Student: What is the starting design, and how does it sit on its target?
The target, an HPt domain-containing protein from Bacteroidota: MKYLPKIIDLDYLKKLSGGNTQLVVDMIKLFITEINIEIKLIEKGIVDNDFTLIKASIHNIRGVIHYVGLDKIVKKDLLEIEKLTINHLDTLEIELLFSKTNKQFKRAIDELNDWISLLNVQKTCE
The binder, a nanobody: QVQLQQSGGGLVQAGGSLRLSCAASGRTFSVRAMGWFRQAPGKEREFVGGINRGGTFITYADSVRGRFTISRDDAKATVYLQMNSLKPEDTAVYYCATSGILFPPDYLGGDDIWGQGTQVTVSS

Tutor: Every structure and outcome here is computed, and none has been tested by experiment. Numbering runs sequentially along each chain, with no antibody scheme. The binder lies against target helices. Its CDR3 residues Ile101, Leu102, Phe103 and Pro105 cover a largely hydrophobic patch including the target's Met27, Leu30, Val64 and Tyr67. CDR2 reaches the acidic Asp26, Glu34 and Glu38, while framework Phe47 rests on the target's Leu23.

Student: What does Ser99→Pro in the binder's CDR3 do?

Tutor: Predicted affinity decreases sharply. Serine only grazes the target's Gly63, Val64 and Tyr67, yet the variant has no reliable placement. Proline's rigid backbone may distort the base of the loop.

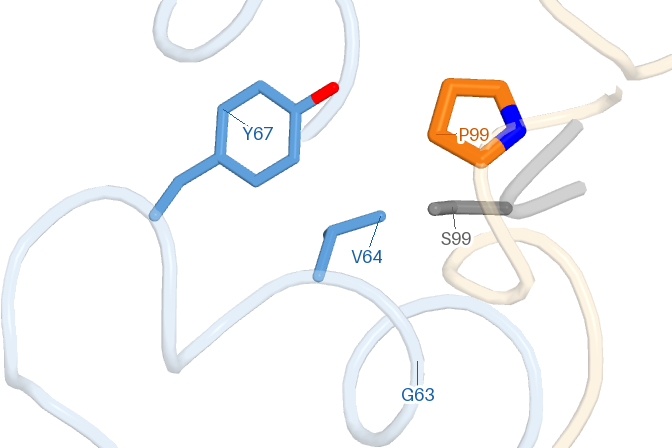
Ser99→Pro on the earlier pose near target Gly63, Val64 and Tyr67, with the old side chain gray, the new orange and target residues blue. In every panel, a dashed line is a polar contact in that particular model; the description keeps to bonds found in a majority of the models.

Student: And Ile101→Val, also in CDR3?

Tutor: It comes out far behind in the prediction. Isoleucine lies against the target's Glu34, Glu38, Asn60 and Val64. Valine, one carbon shorter, yields no trustworthy pose, suggesting that the fit needs isoleucine's reach.

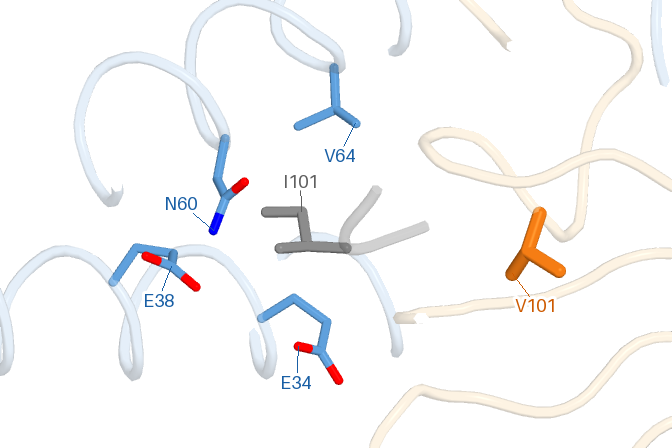
Ile101→Val on the earlier pose, with target Glu34, Glu38, Asn60 and Val64.

Student: How about Phe103→Ile in the same loop?

Tutor: That is expected to be a much weaker binder. The ring covers the target's Met27 and Leu30, and without it the docking is uncertain. A branched chain probably cannot replace that broad, flat surface.

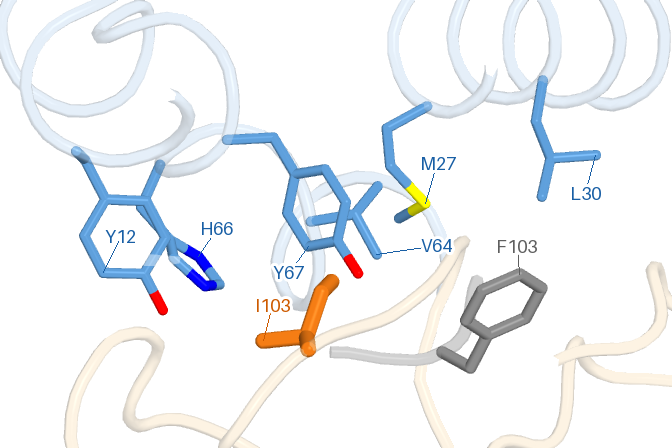
Phe103→Ile on the earlier pose, near target Met27, Leu30 and Tyr67.

Student: What happens with Arg53→Ser in CDR2?

Tutor: The change is predicted to be strongly deleterious. Arginine forms salt bridges with the target's Glu34 and Glu38. Serine is short and uncharged, which plausibly explains why no convincing complex emerges.

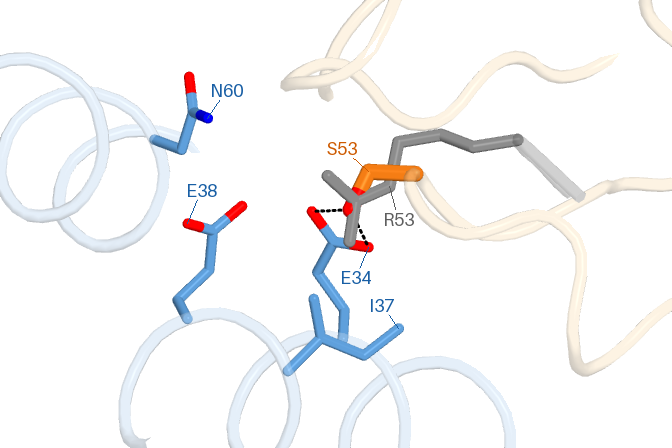
Arg53→Ser, with target Glu34 and Glu38.

Student: And Ile101→His?

Tutor: Predicted affinity falls steeply, and the binding mode is unresolved. A polar ring may fit poorly where isoleucine nestles between the target's Val64 and Glu34.

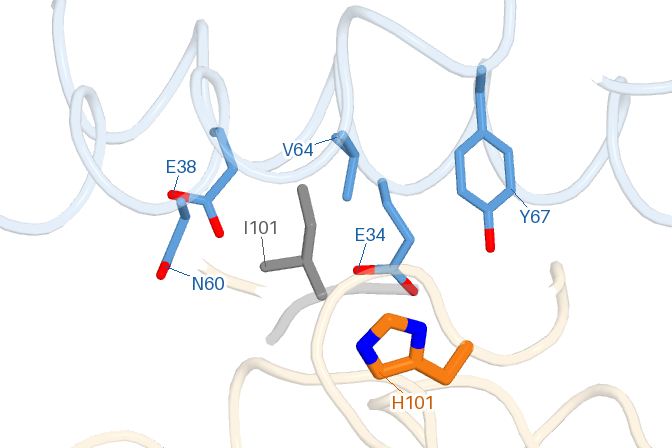
Ile101→His on the earlier pose, near target Glu34, Asn60 and Val64.

Student: What about Phe103→Leu?

Tutor: It finishes far behind the running best in the prediction, with no dependable pose. Leucine is hydrophobic, like isoleucine, so the target's Met27 and Leu30 seem to want an aromatic ring's size or shape as well.

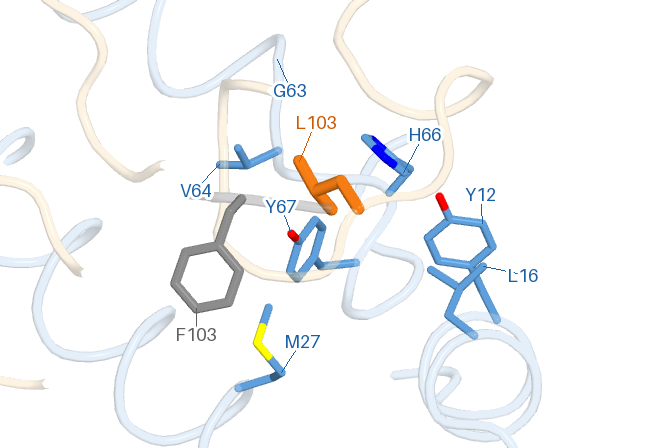
Phe103→Leu on the earlier pose, near target Met27, Val64 and Tyr67.

Student: How does Leu102→Arg in CDR3 fare?

Tutor: A weaker binder is expected. Leucine sits among the target's Leu30, Phe31, Val64 and Tyr67. The variant cannot be placed with confidence, and burying a charge among those residues would likely be costly.

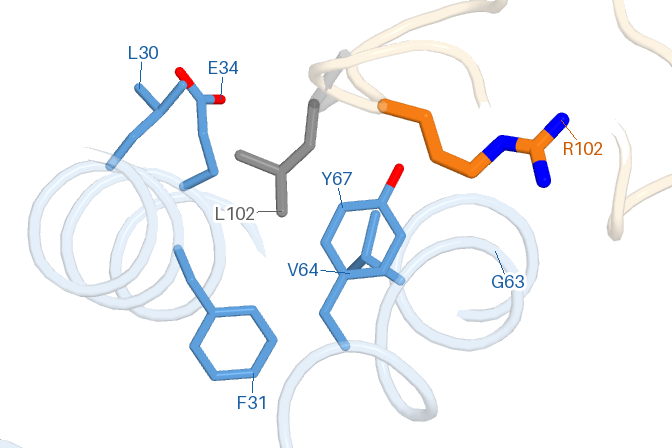
Leu102→Arg, with target Leu30, Phe31, Val64 and Tyr67.

Student: And Asn52→Phe in CDR2?

Tutor: It is predicted to be highly deleterious, leaving the pose in doubt. Asparagine touches the target's Leu30. A ring might seem a natural partner for leucine, but there may be too little room.

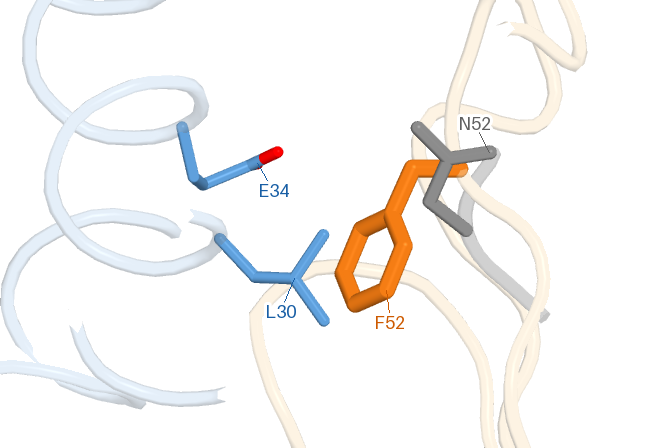
Asn52→Phe, with target Leu30 and Glu34.

Student: What does Ile101→Lys give?

Tutor: A large decrease in predicted affinity, again without a settled pose. Lysine could in principle pair with the target's Glu34 or Glu38. Taken with valine and histidine, the result suggests that isoleucine's particular nonpolar shape matters more.

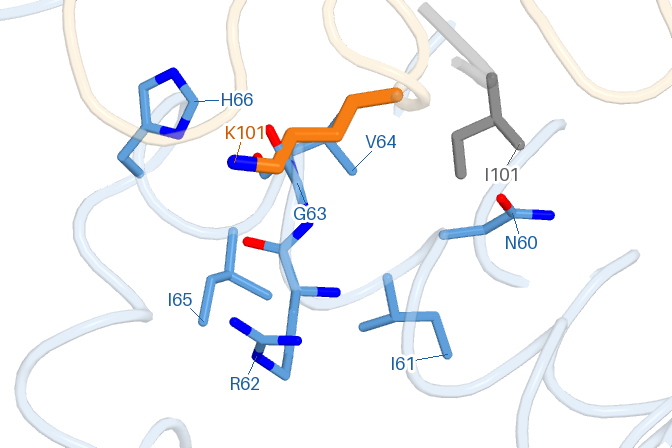
Ile101→Lys on the earlier pose, near target Asn60, Gly63 and Val64.

Student: How about Thr59→Asp in CDR2?

Tutor: That should be a far weaker binder, by the prediction. Threonine hydrogen-bonds to the target's Asp26. Aspartate would set like charges side by side, and repulsion could be why no credible pose appears.

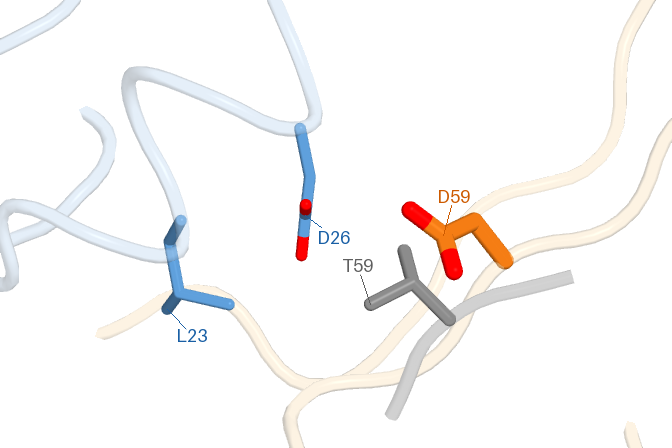
Thr59→Asp, with target Leu23 and Asp26.

Student: And Phe57→Ile, in that loop too?

Tutor: It comes out behind in the prediction, its placement uncertain. Phenylalanine spans the target's Asp26 and Leu30, a stretch of helix that isoleucine may cover less well. The starting design remains the running best.

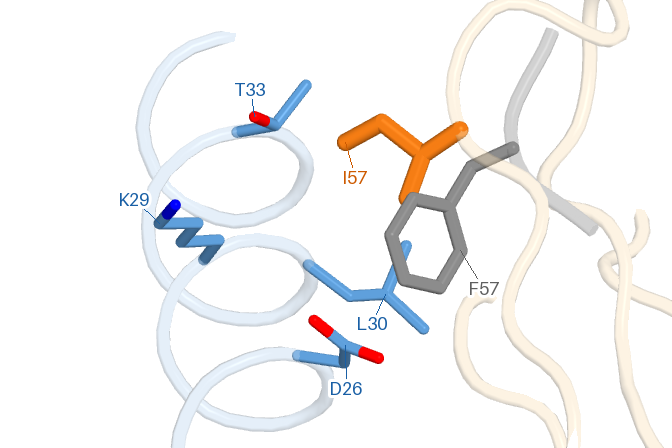
Phe57→Ile, with target Asp26, Lys29 and Leu30.

Student: What about Leu102→Met?

Tutor: Predicted affinity increases, and this becomes the running best. Methionine keeps leucine's contacts with the target's Leu30, Phe31, Val64 and Tyr67 and adds Met27. Its flexible, uncharged chain probably molds to the patch better. The gain comes despite losses elsewhere: binder Pro105 eases off target Tyr67, Asp106 leaves target Leu16, and Gly109 loses its backbone hydrogen bond to target Tyr12.

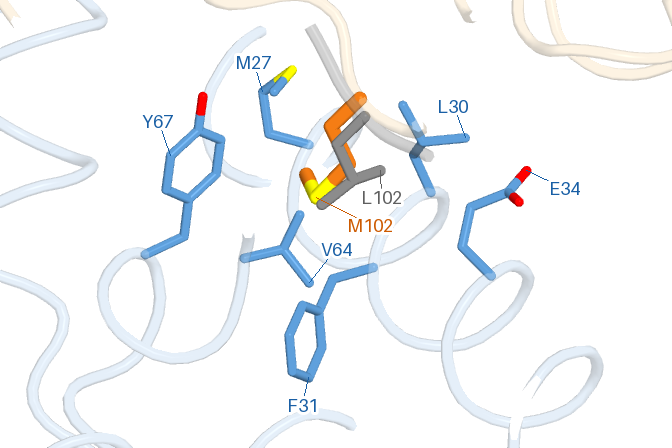
Leu102→Met, with target Met27, Leu30, Phe31, Val64 and Tyr67.

Student: With Met102 in place, what does Pro104→Val in CDR3 do?

Tutor: The result is expected to be a stronger binder, so valine is carried forward too. Proline only brushes the target's Tyr67, whereas valine meets Leu16, Leu23 and Met27 and makes a backbone hydrogen bond to Tyr67. Binder Tyr107 and Leu108 also gain backbone hydrogen bonds to target Tyr12. Removing proline frees a backbone NH and may let the loop settle closer.

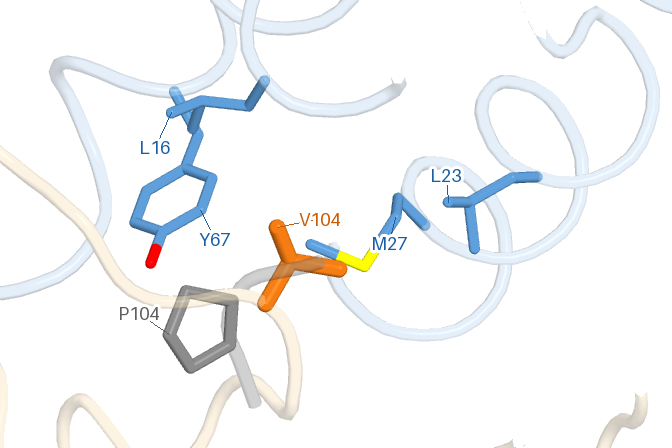
Pro104→Val, with target Leu16, Leu23, Met27 and Tyr67.

Student: And its neighbor, Pro105→Arg?

Tutor: That lands far behind in the prediction. By now this proline has only light contact with the target's Leu16 and Tyr67. Arginine makes a backbone hydrogen bond to target His66, but the pose shifts: binder Met102 loses target Met27, and Val104 loses both Leu23 and Met27. The new bond apparently cannot repay that lost hydrophobic contact.

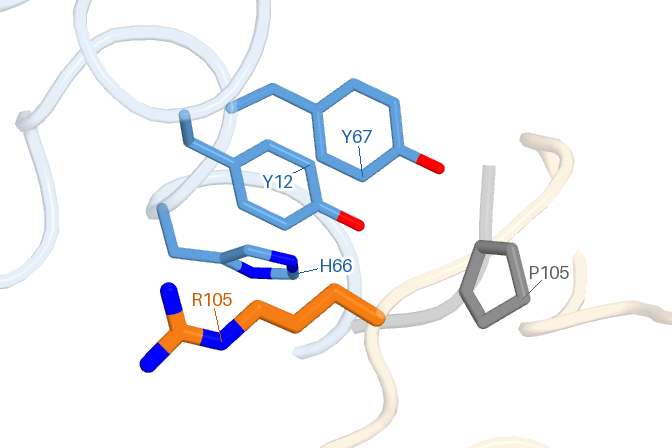
Pro105→Arg with the old binder laid onto the new pose, near target Tyr12, His66 and Tyr67.

Student: How does Phe57→Tyr compare?

Tutor: It is predicted to be deleterious. In the running best, phenylalanine lies on the target's Asp26 and Lys29; tyrosine keeps Lys29 but trades Asp26 for Leu30. That exchange alone does not clearly explain the decline.

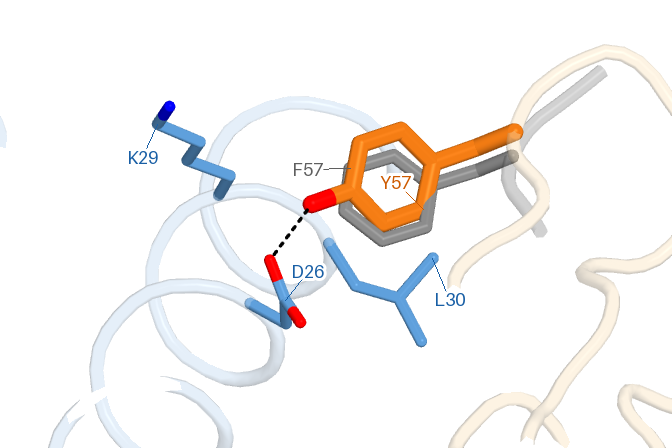
Phe57→Tyr, with target Asp26, Lys29 and Leu30.

Student: What happens with Thr59→Ala?

Tutor: The change is predicted to be beneficial and joins the running best. Alanine still touches the target's Asp26 but gives up threonine's hydrogen bond. Binder Asn52 also loses target Leu30, and Val104 loses target Leu16, so the contacts do not account for the gain. Given the aspartate result, a small, uncharged residue may simply sit more easily here.

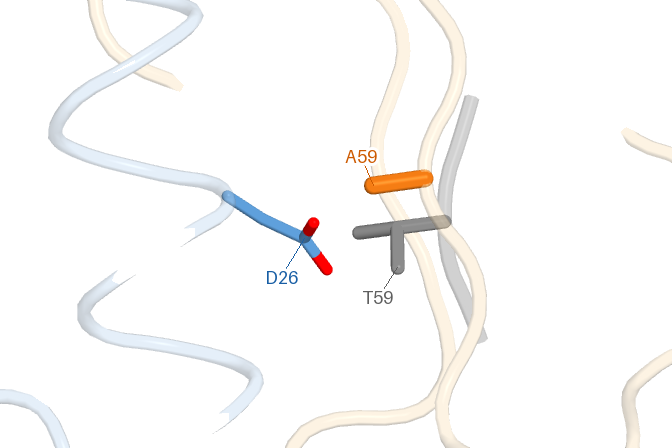
Thr59→Ala, with target Asp26.

Student: And Phe57→Lys?

Tutor: Predicted affinity decreases markedly. The ring now covers the target's Asp26, Lys29 and Leu30. Lysine retains only Leu30 and adds Thr33, forming no salt bridge with Asp26, while binder Asn52 regains target Leu30. All the replacements tried suggest that a plain aromatic ring suits this surface best.

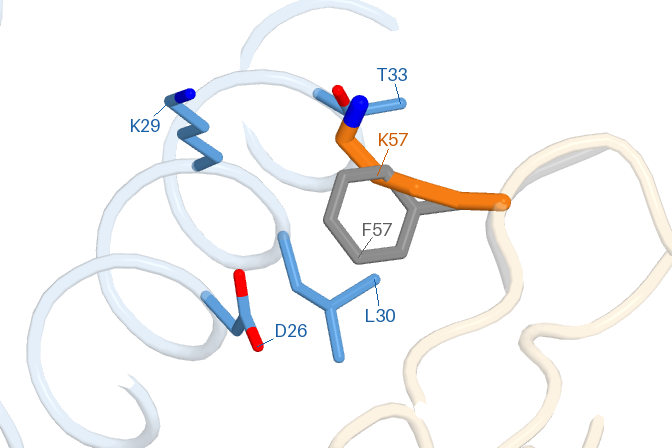
Phe57→Lys, with target Asp26, Lys29, Leu30 and Thr33.

Student: Which design is best overall?

Tutor: The one carrying Thr59→Ala + Leu102→Met + Pro104→Val. It comes out far ahead of the start in the prediction, with a confidently modelled interface.
Its sequence: QVQLQQSGGGLVQAGGSLRLSCAASGRTFSVRAMGWFRQAPGKEREFVGGINRGGTFIAYADSVRGRFTISRDDAKATVYLQMNSLKPEDTAVYYCATSGIMFVPDYLGGDDIWGQGTQVTVSS

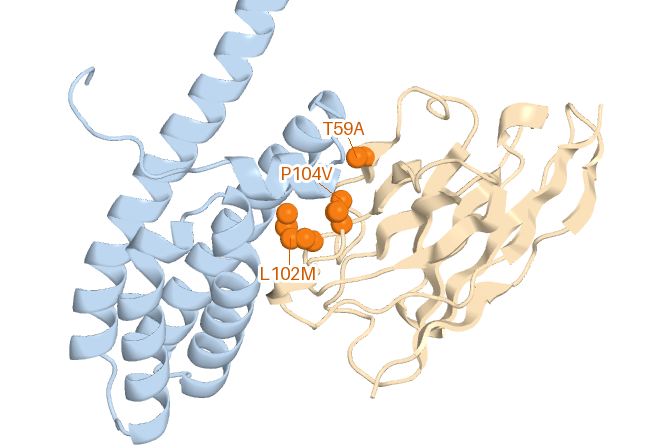
The whole final complex, with the target pale blue, the binder pale orange and the changed side chains as orange spheres.

Student: So what does this target want from a binder?

Tutor: The predictions favor a closely fitted hydrophobic CDR3: Ile101 by the target's Val64, flexible Met102 among Met27, Leu30, Phe31 and Tyr67, aromatic Phe103 over Met27 and Leu30, and Val104 against Leu23 and Met27. Binder residues 106 to 108 add contacts around target Tyr12.

In CDR2, they favor positive Arg53 facing the target's Glu34 and Glu38, compact Asn52 hydrogen-bonding to Glu34, Phe57 across Asp26, Lys29 and Leu30, and small, neutral Ala59 beside Asp26.

They disfavor charge at binder positions 101 and 102, an acid at 59, bulk at 52, proline at 99 and arginine in place of Pro105. At 57, 101 and 103, even similar side chains lower predicted affinity, so shape appears to matter as much as chemical class.